Scientist: The target is a Rhodobacterales acetolactate synthase, possibly just one domain of it.

Target: MRDTLSFSVLAFAGLGLWAQPTLAAELPNLPSGLVPQLLEEFVEVKPDGIFTYARFRFVAPELSDNASLDYEALADDFLVLCEQYALPKLSDQPEPIDRVIISFSDRAIEFGLSDPDAIQFFEQFTLKSGACIWEQF

Starting binder, an 86-residue minibinder: MELLEKLKKIRKAARSSSEAYAAIFFALIKLLKEAESNGDSKEEIIKLLRALIAVVEQLIETYPNSEEYKELKEELEAELEELENQ

Modelled complex:
């Protein structure tokens, strides 16, 4: 049954003029030790005409202060977030999700814009049979 | 294979917010490689190339000083032109 849990993501984007207190909860401990904050999450329905993407965009200011937190250091964090954070939130989505994109940035950046001074890492997974599959591109 | 190595560098870059379009590009390039390997129709490959070129145009608009994205677009356009002239 697709119900209010998927709706809460959309409703809080449209009605969430004041952040819900639950935004502070339920991020898993990450293998790198990074402690990010969720900036936003949303579904892009076939922006390329082909795939529907679920995006989970995180901010982690520590990235600017700690060069050892690079792409390789965060590699397992992406999978943990896909499996333990994204999948549970997507189980009630009315649109079938093809891919999940997880990003970390050292600062908040409006989606679709660039900041050449920002530090950003991202990875993506195919969702197949309820699992996050890293494509190893 | 040179294209694939460029894409890996883009994903690993600790620069600029390209997740909006670069992640989409990675998804489509993988689909294109699968379509070519499976012997999918010329029409399907052309459709994928056009989608890829459109995404690369967004990457160029976002990063107008990137020679890598401009070179990538030229490579994709050359492949598309070759297929359309068969």
């Amino acid at each position: 049954m697709r119900d209010t849990l998927s709706f809460s993501v959309l409703a809080f984007a449209g009605l969430g003029l004041w952040a819900q207190p639950t935004l502070a909860a339920e991020l898993p401990n990450l293998p790198s030790g990074l402690v990010p904050q969720l900036l936003e999450e949303f579904v892009e329905v076939k922006p390329d005409g082909i795939f529907t993407y679920a995006r989970f965009r995180f901010v982690a200011p520590e990235l600017s202060d700690n060069a050892s937190l690079d792409y390789e250091a965060l590699a397992d964090d992406f999978l943990v977030l896909c499996e333990q954070y994204a999948l549970p939130k997507l189980s009630d989505q009315p649109e079938p999700i093809d891919r999940v994109i997880i990003s970390f940035s050292d600062r908040a950046i409006e989606f679709g814009l660039s900041d050449p001074d920002a530090i950003q890492f991202f990875e993506q997974f195919t969702l197949k049979s309820g699992a996050c599959i890293w494509e190893q591109f | 294979m040179e294209l694939l190595e460029k894409l890996k560098k883009i994903r690993k870059a600790a620069r600029s917010s390209s997740e909006a379009y670069a992640a989409i590009f990675f998804a489509l390039i993988k689909l294109l490689k699968e379509a070519e390997s499976n012997g999918d129709s010329k029409e399907e490959i052309i459709k994928l190339l056009r989608a890829l070129i459109a995404v690369v145009e967004q990457l160029i608009e976002t990063y107008p000083n990137s020679e890598e994205y401009k070179e990538l677009k030229e490579e994709l356009e050359a492949e598309l032109e070759e297929l359309e002239n068969q």

What does the site look like?

Colleague: It is a sheet and its surrounding loops, mixing hydrophobic side chains such as Ile50, Phe51, Tyr53 and Phe122 with charged ones such as Arg55, Arg57 and Glu135. The binder lays its second helix across it. All structures and binding changes here are computed, not measured, and reflect how a model rates each variant's interface.

Scientist: What does p.Lys30Tyr do to the binder?

Colleague: It is predicted to weaken binding. Lys30 forms a salt bridge with the target's Glu135 and lies against its Phe137. Tyrosine still touches Glu135 but loses both interactions, suggesting that a positive charge suits this spot.

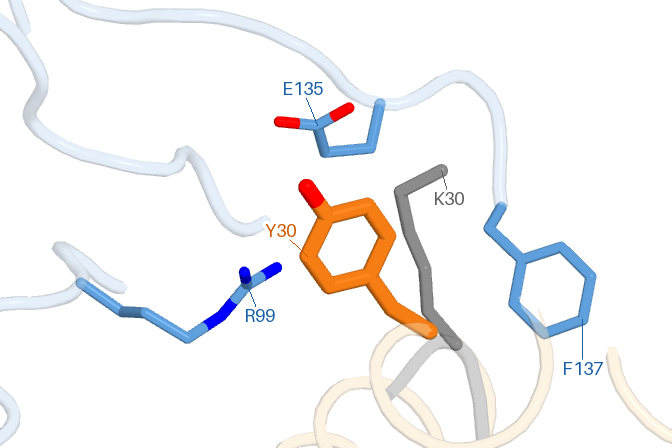
The p.Lys30Tyr site near Arg99, Glu135 and Phe137, with the old side chain gray, the new one orange and target residues blue. Only one of the repeated predictions is pictured each time, with dashes for its possible hydrogen bonds; the description keeps to bonds found in a majority of the models.

Scientist: And p.Ser16Gln/p.Ser17Ala, in the first helix?

Colleague: That variant underperforms in silico. Ser17 hydrogen-bonds to the backbone of the target's Leu113, which alanine's methyl cannot do, while position 16 only grazes the target either way. The missing bond may matter, but the mutations aren't separated.

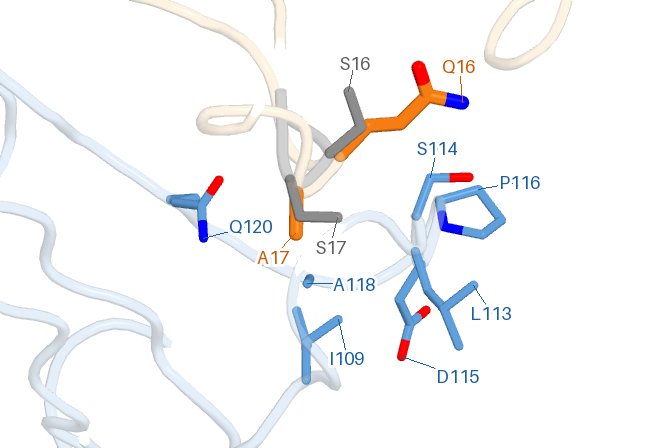
The p.Ser16Gln/p.Ser17Ala sites beside the target's Leu113, Ala118 and Gln120.

Scientist: What about p.Ala23Thr/p.Phe26Ser/p.Leu31Ala, in the second helix?

Colleague: The modelled interface improves, making this the running best. Thr23 keeps alanine's contacts with the target's Ile101, Phe122 and Gln124 and adds a hydrogen bond to Arg55. Ser26 gives up phenylalanine's aromatic packing, and Ala31 retains Phe51 but not Ile50. The binder shifts, bringing its third helix onto Ile50. Smaller side chains may allow that reseating, though no single mutation can take the credit.

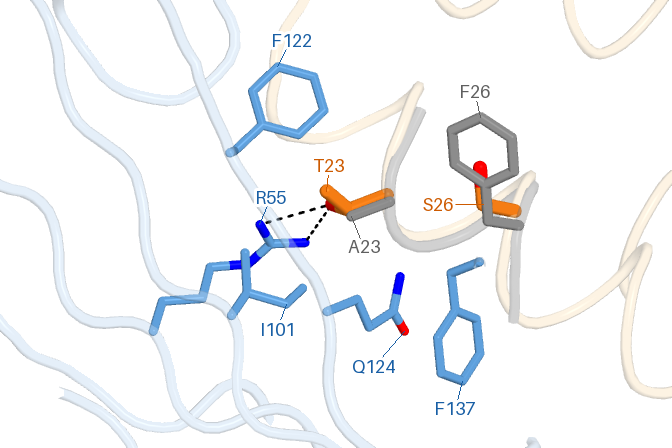
The p.Ala23Thr and p.Phe26Ser sites with the target's Arg55, Ile101, Phe122, Gln124 and Phe137.

Scientist: On that background, how does p.Ser18Ala/p.Glu19Ser/p.Glu34Gln fare?

Colleague: It is predicted to diminish binding sharply. The binder's Glu19 pairs with the target's Arg57 and hydrogen-bonds to Ser103 and Gln120; serine holds none of them. Ala18 moves from Gly112 and Leu113 to Phe122 as the pose changes. Gln34 turns a like-charge encounter with Glu135 into a hydrogen bond, which apparently cannot compensate.

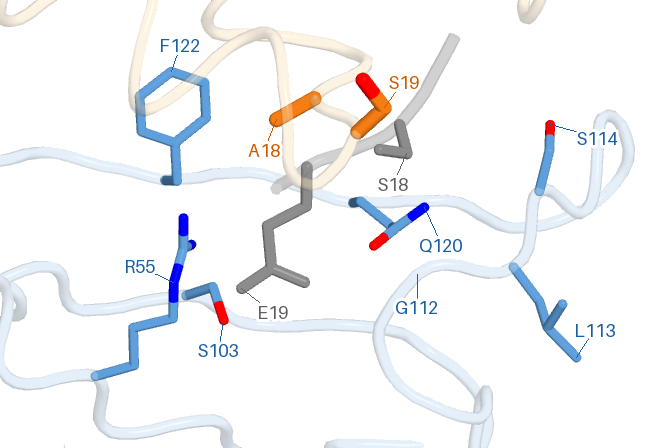
The p.Ser18Ala and p.Glu19Ser sites among the target's Ser103, Gly112, Leu113, Gln120 and Phe122.

Scientist: And p.Ala27Gly alone?

Colleague: The modelled interface deteriorates. Ala27's methyl rests against the target's Phe51 and Tyr53. Glycine trades that for a backbone hydrogen bond to Arg99, and the neighbouring Leu28 loses the target's Ile50. The methyl probably provides useful packing while steadying the helix.

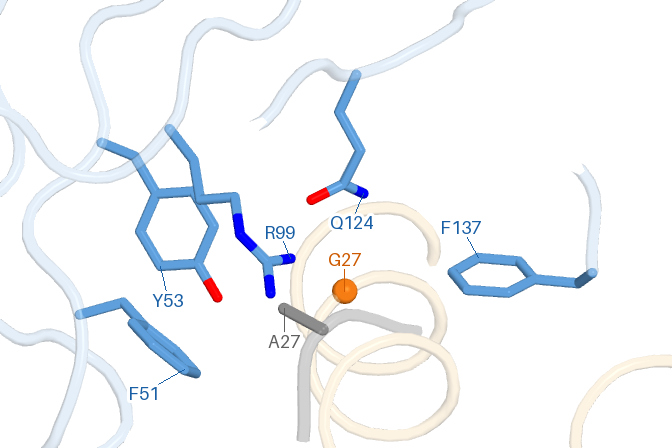
The p.Ala27Gly site facing the target's Phe51, Tyr53 and Arg99.

Scientist: What happens with p.Lys47Glu/p.Val55Asn, in the third helix?

Colleague: It underperforms badly in silico. Lys47 lies against the target's Ile50, and glutamate loses that contact. Asn55 meets Ile50 where valine met Asp48, and the binder moves, loosening second-helix packing. Ile50 may prefer nonpolar company, including lysine's long hydrocarbon stem.

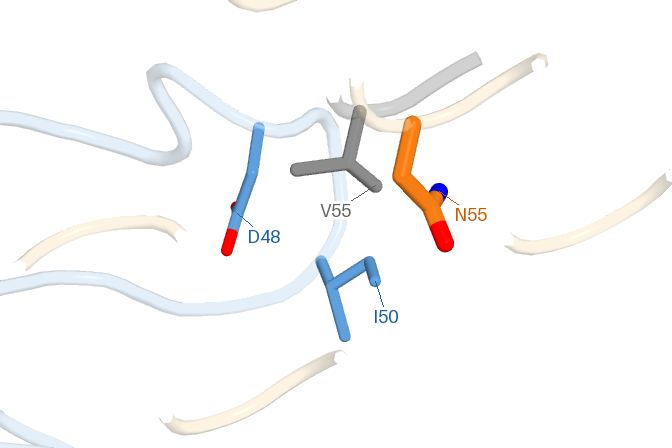
The p.Val55Asn site near the target's Asp48 and Ile50, with the old binder laid onto the new pose.

Scientist: How about p.Glu19Trp/p.Ile24His/p.Lys30Asn?

Colleague: That is predicted to be very damaging. His24 gains hydrogen bonds to the target's Glu44 and Arg55 while keeping Pro47 and Tyr53. But Trp19 has no lasting contact, and Asn30 only brushes Glu135 and Phe137. Losing both charged side chains plausibly outweighs anything histidine adds.

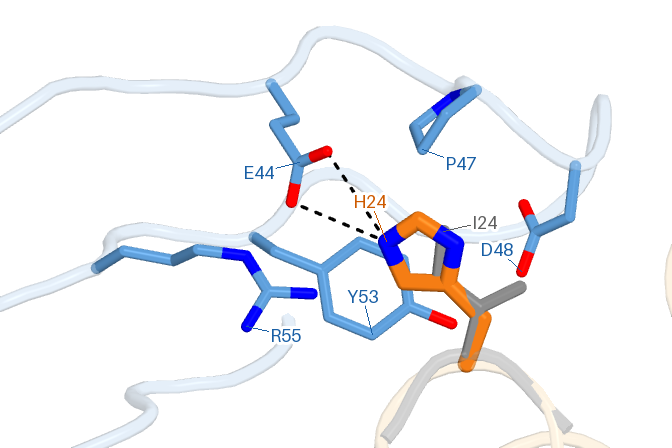
The p.Ile24His site with the target's Glu44, Pro47, Asp48, Tyr53 and Arg55.

Scientist: What does p.Ala27Leu do?

Colleague: It is predicted to weaken binding severely. No reliable placement of the binder emerges, so there are no new contacts to read. I infer that the space by the target's Phe51 and Tyr53 fits a methyl but not leucine.

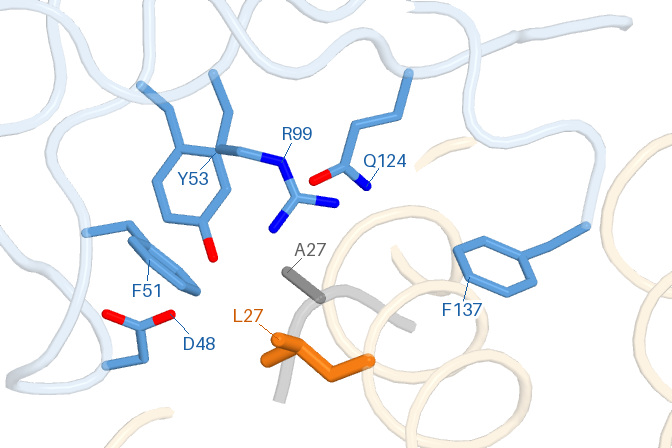
The p.Ala27Leu site with the target's Phe51, Tyr53, Arg99 and Gln124.

Scientist: And p.Ala20Ile/p.Lys47Leu?

Colleague: The modelled interface deteriorates greatly, and the binder's position is uncertain. Ala20 sits against the target's Phe111 with its backbone bonded to Arg55, so branched isoleucine could crowd that loop. Replacing Lys47, beside Ile50, could also contribute.

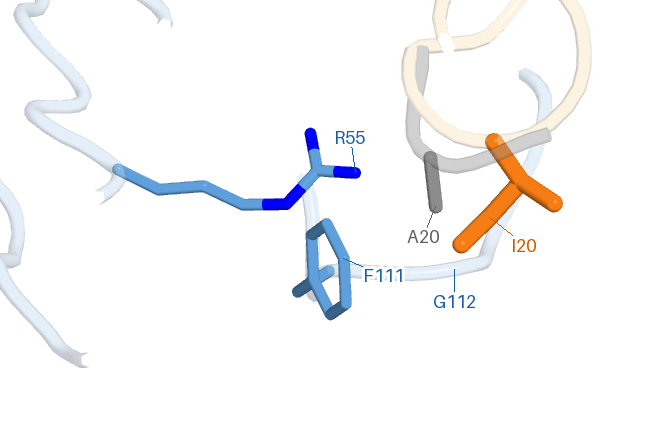
The p.Ala20Ile site beside the target's Arg55, Phe111 and Gly112.

Scientist: What comes of p.Ala31Val?

Colleague: It is predicted to diminish binding greatly. Ala31 touches the target's Phe51, whereas valine finds no stable partner. The binder shifts, gaining Phe137 contacts but pulling its Leu28, Leu48 and Ala51 off Ile50. The original leucine did make contact here, so valine's branching next to the backbone may matter more than size.

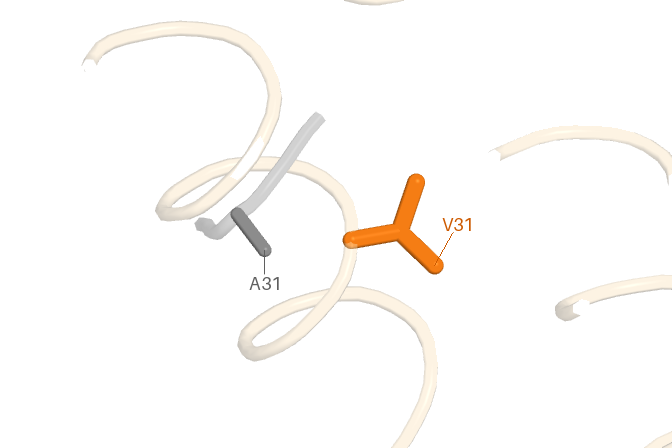
The p.Ala31Val site, with the old binder laid onto the new pose and no target residue close enough to draw.

Scientist: Back in the first helix, what about p.Arg11Ala?

Colleague: It underperforms in silico. Arg11 only skims the target's Phe137 in the running best, and alanine loses even that. So small a change in contacts doesn't explain the result.

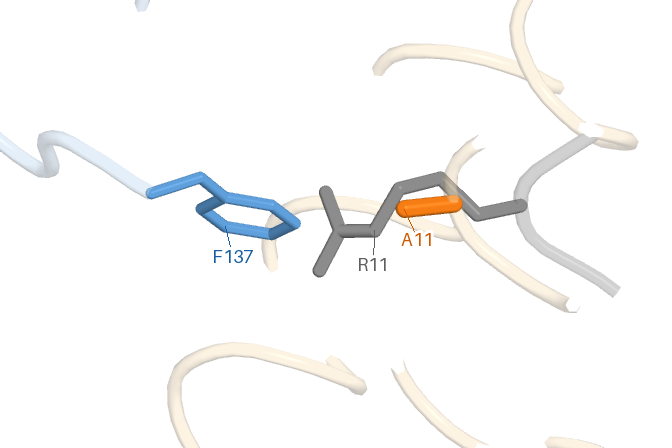
The p.Arg11Ala site near the target's Phe137.

Scientist: And p.Ser16Gln/p.Ala22Gly?

Colleague: This variant is predicted to boost binding and becomes the running best. Gln16 just reaches the target's Phe122, while Gly22 gives up alanine's contact with it. The binder's Lys30 regains its salt bridge to Glu135, and its Glu19 exchanges a hydrogen bond to Gln120 for a backbone bond to Arg55. The benefit may be indirect. Gln16 also appears in the earlier underperforming pair, so it cannot be credited alone.

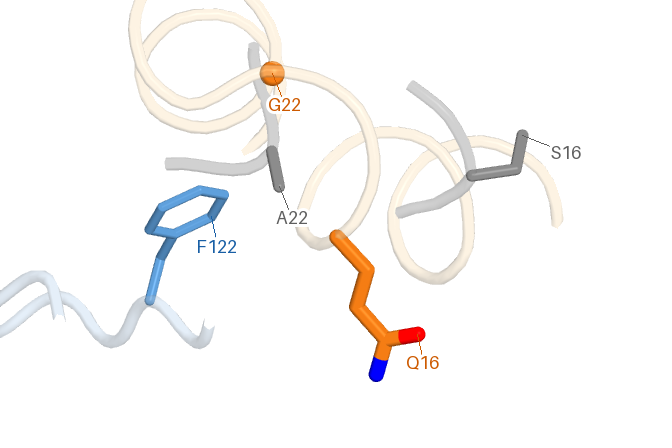
The p.Ser16Gln/p.Ala22Gly sites near the target's Phe122, with the old binder laid onto the new pose.

Scientist: From there, how does p.Ala27Tyr fare?

Colleague: It is predicted to be highly damaging. Tyrosine meets the target's Phe51 instead of Tyr53 and the binder is displaced: its Leu28 leaves Asp48 and Phe51, and its Lys30 salt bridge breaks. Taken with glycine and leucine, this suggests a methyl-sized space.

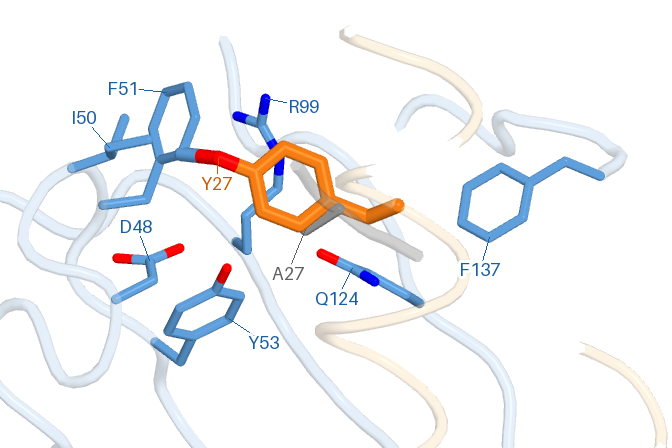
The p.Ala27Tyr site among the target's Asp48, Phe51, Tyr53 and Arg99.

Scientist: What about p.Glu19Ile/p.Lys47Ser/p.Leu48Trp?

Colleague: It underperforms heavily in silico, with no dependable binding position. Isoleucine cannot reproduce Glu19's bonds to the target's Arg57 and Ser103, and both third-helix residues lying against Ile50 change too. Either disruption could be responsible.

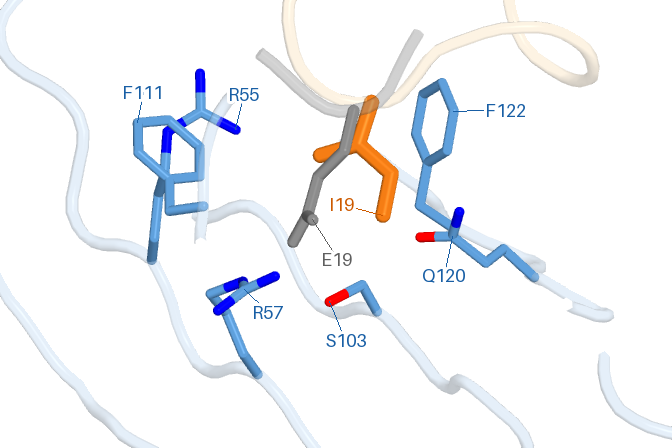
The p.Glu19Ile site with the target's Arg55, Arg57, Ser103 and Phe122.

Scientist: And p.Glu19His/p.Tyr63Arg?

Colleague: The modelled interface deteriorates markedly. His19 keeps the target's Phe111 and Phe122 but loses the bonds to Arg55, Arg57 and Ser103. Tyr63 has only a faint contact with Ser114 to lose. That points to the missing carboxylate, though position 19 never changes alone.

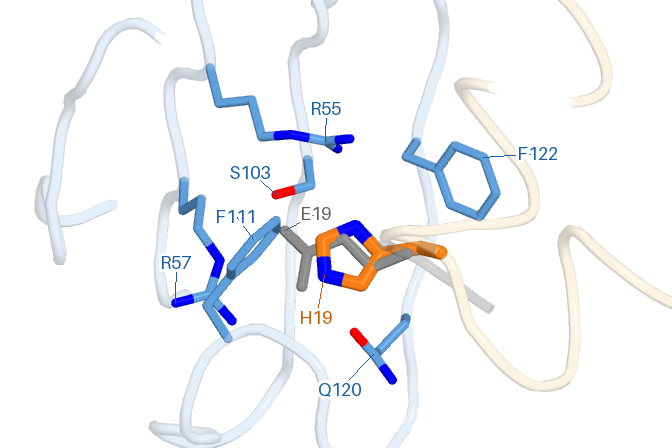
The p.Glu19His site with the target's Arg55, Arg57, Ser103, Phe111 and Phe122.

Scientist: What does p.Arg15Ser do?

Colleague: It is predicted to strengthen binding, and is carried forward as the running best. Arg15 hydrogen-bonds to the target's Tyr71 and the Phe137 backbone, whereas serine merely grazes Phe122. Meanwhile, the binder's Lys12 gains Tyr71 and its Ala27 gains Arg99. Removing a long side chain may let the rest settle, but the contacts only partly explain the gain.

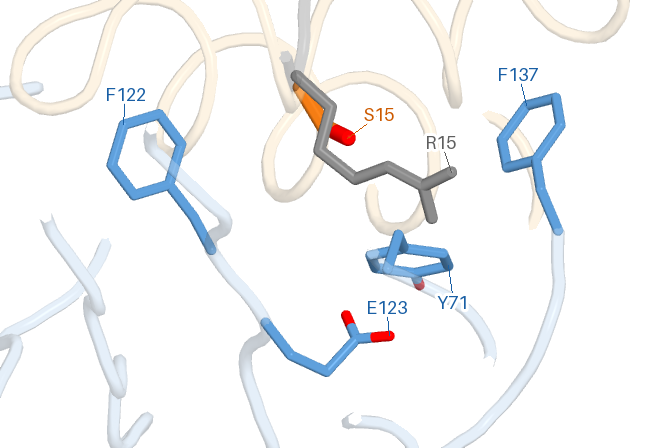
The p.Arg15Ser site with the target's Tyr71, Phe122, Glu123 and Phe137.

Scientist: And p.Thr23Glu/p.Ala51Val?

Colleague: That is predicted to weaken binding substantially. Glu23 makes a salt bridge with the target's Arg55 but loses the backbone bond to Gln124, and Val51 loses alanine's light touch on Asp48 and Ile50. The binder's Gln16 also comes away from Tyr71 and Phe122. A charge beside Ile101 and Phe122 may be costly to bury, though valine could share the blame.

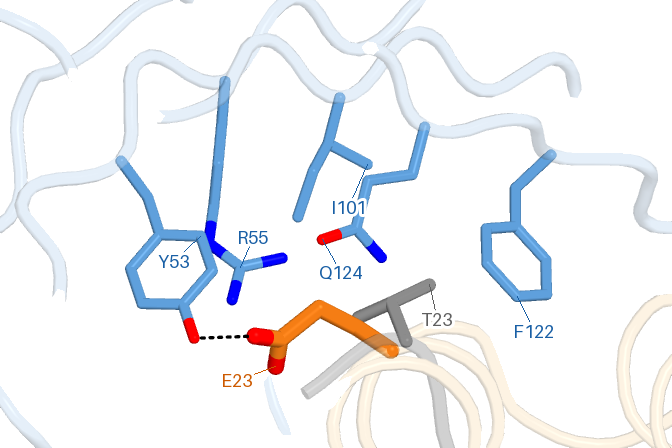
The p.Thr23Glu site with the target's Arg55, Ile101, Phe122 and Gln124.

Scientist: Which design comes out best overall?

Colleague: The one carrying p.Arg15Ser/p.Ser16Gln/p.Ala22Gly/p.Ala23Thr/p.Phe26Ser/p.Leu31Ala. It far outperforms the start in silico, and its interface is predicted with confidence.

Final binder: MELLEKLKKIRKAASQSSEAYGTIFSALIKALKEAESNGDSKEEIIKLLRALIAVVEQLIETYPNSEEYKELKEELEAELEELENQ

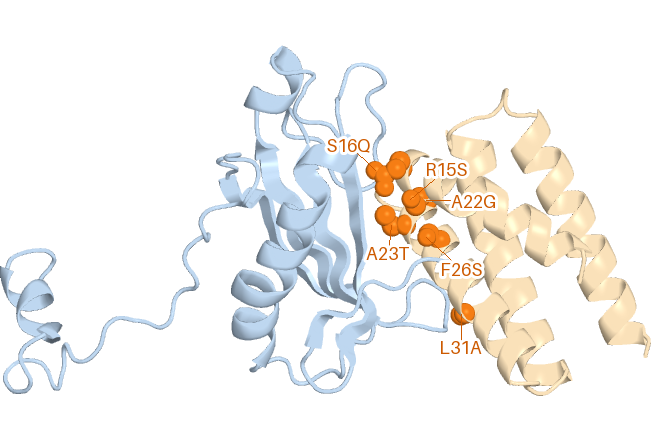
The whole final complex, with the target pale blue, the binder pale orange and side chains that differ from the start as orange spheres.

Scientist: So what does this target want from a binder?

Colleague: The predictions favor polar anchors around a closely fitting helix. Keep the binder's Glu19 against the target's Arg57 and Ser103, and Lys30 against Glu135. Thr23 suits the sheet, hydrogen-bonding to Arg55 while touching Ile101 and Phe122.

Binder positions 27 and 31 favor alanine beside Tyr53 and Phe51, and Ala20 probably needs to stay small. Ile24, Leu28, Leu48 and the stem of Lys47 supply nonpolar cover for the target's loop from Pro47 to Phe51. In the first helix, the predictions favor keeping Arg11 near Phe137 and serine over arginine at 15.

Avoid bulk or glycine at 27, valine at 31, and losing the charges at 19 and 30. An added salt bridge or hydrogen bond is no guarantee of a predicted gain, especially when established contacts slip elsewhere.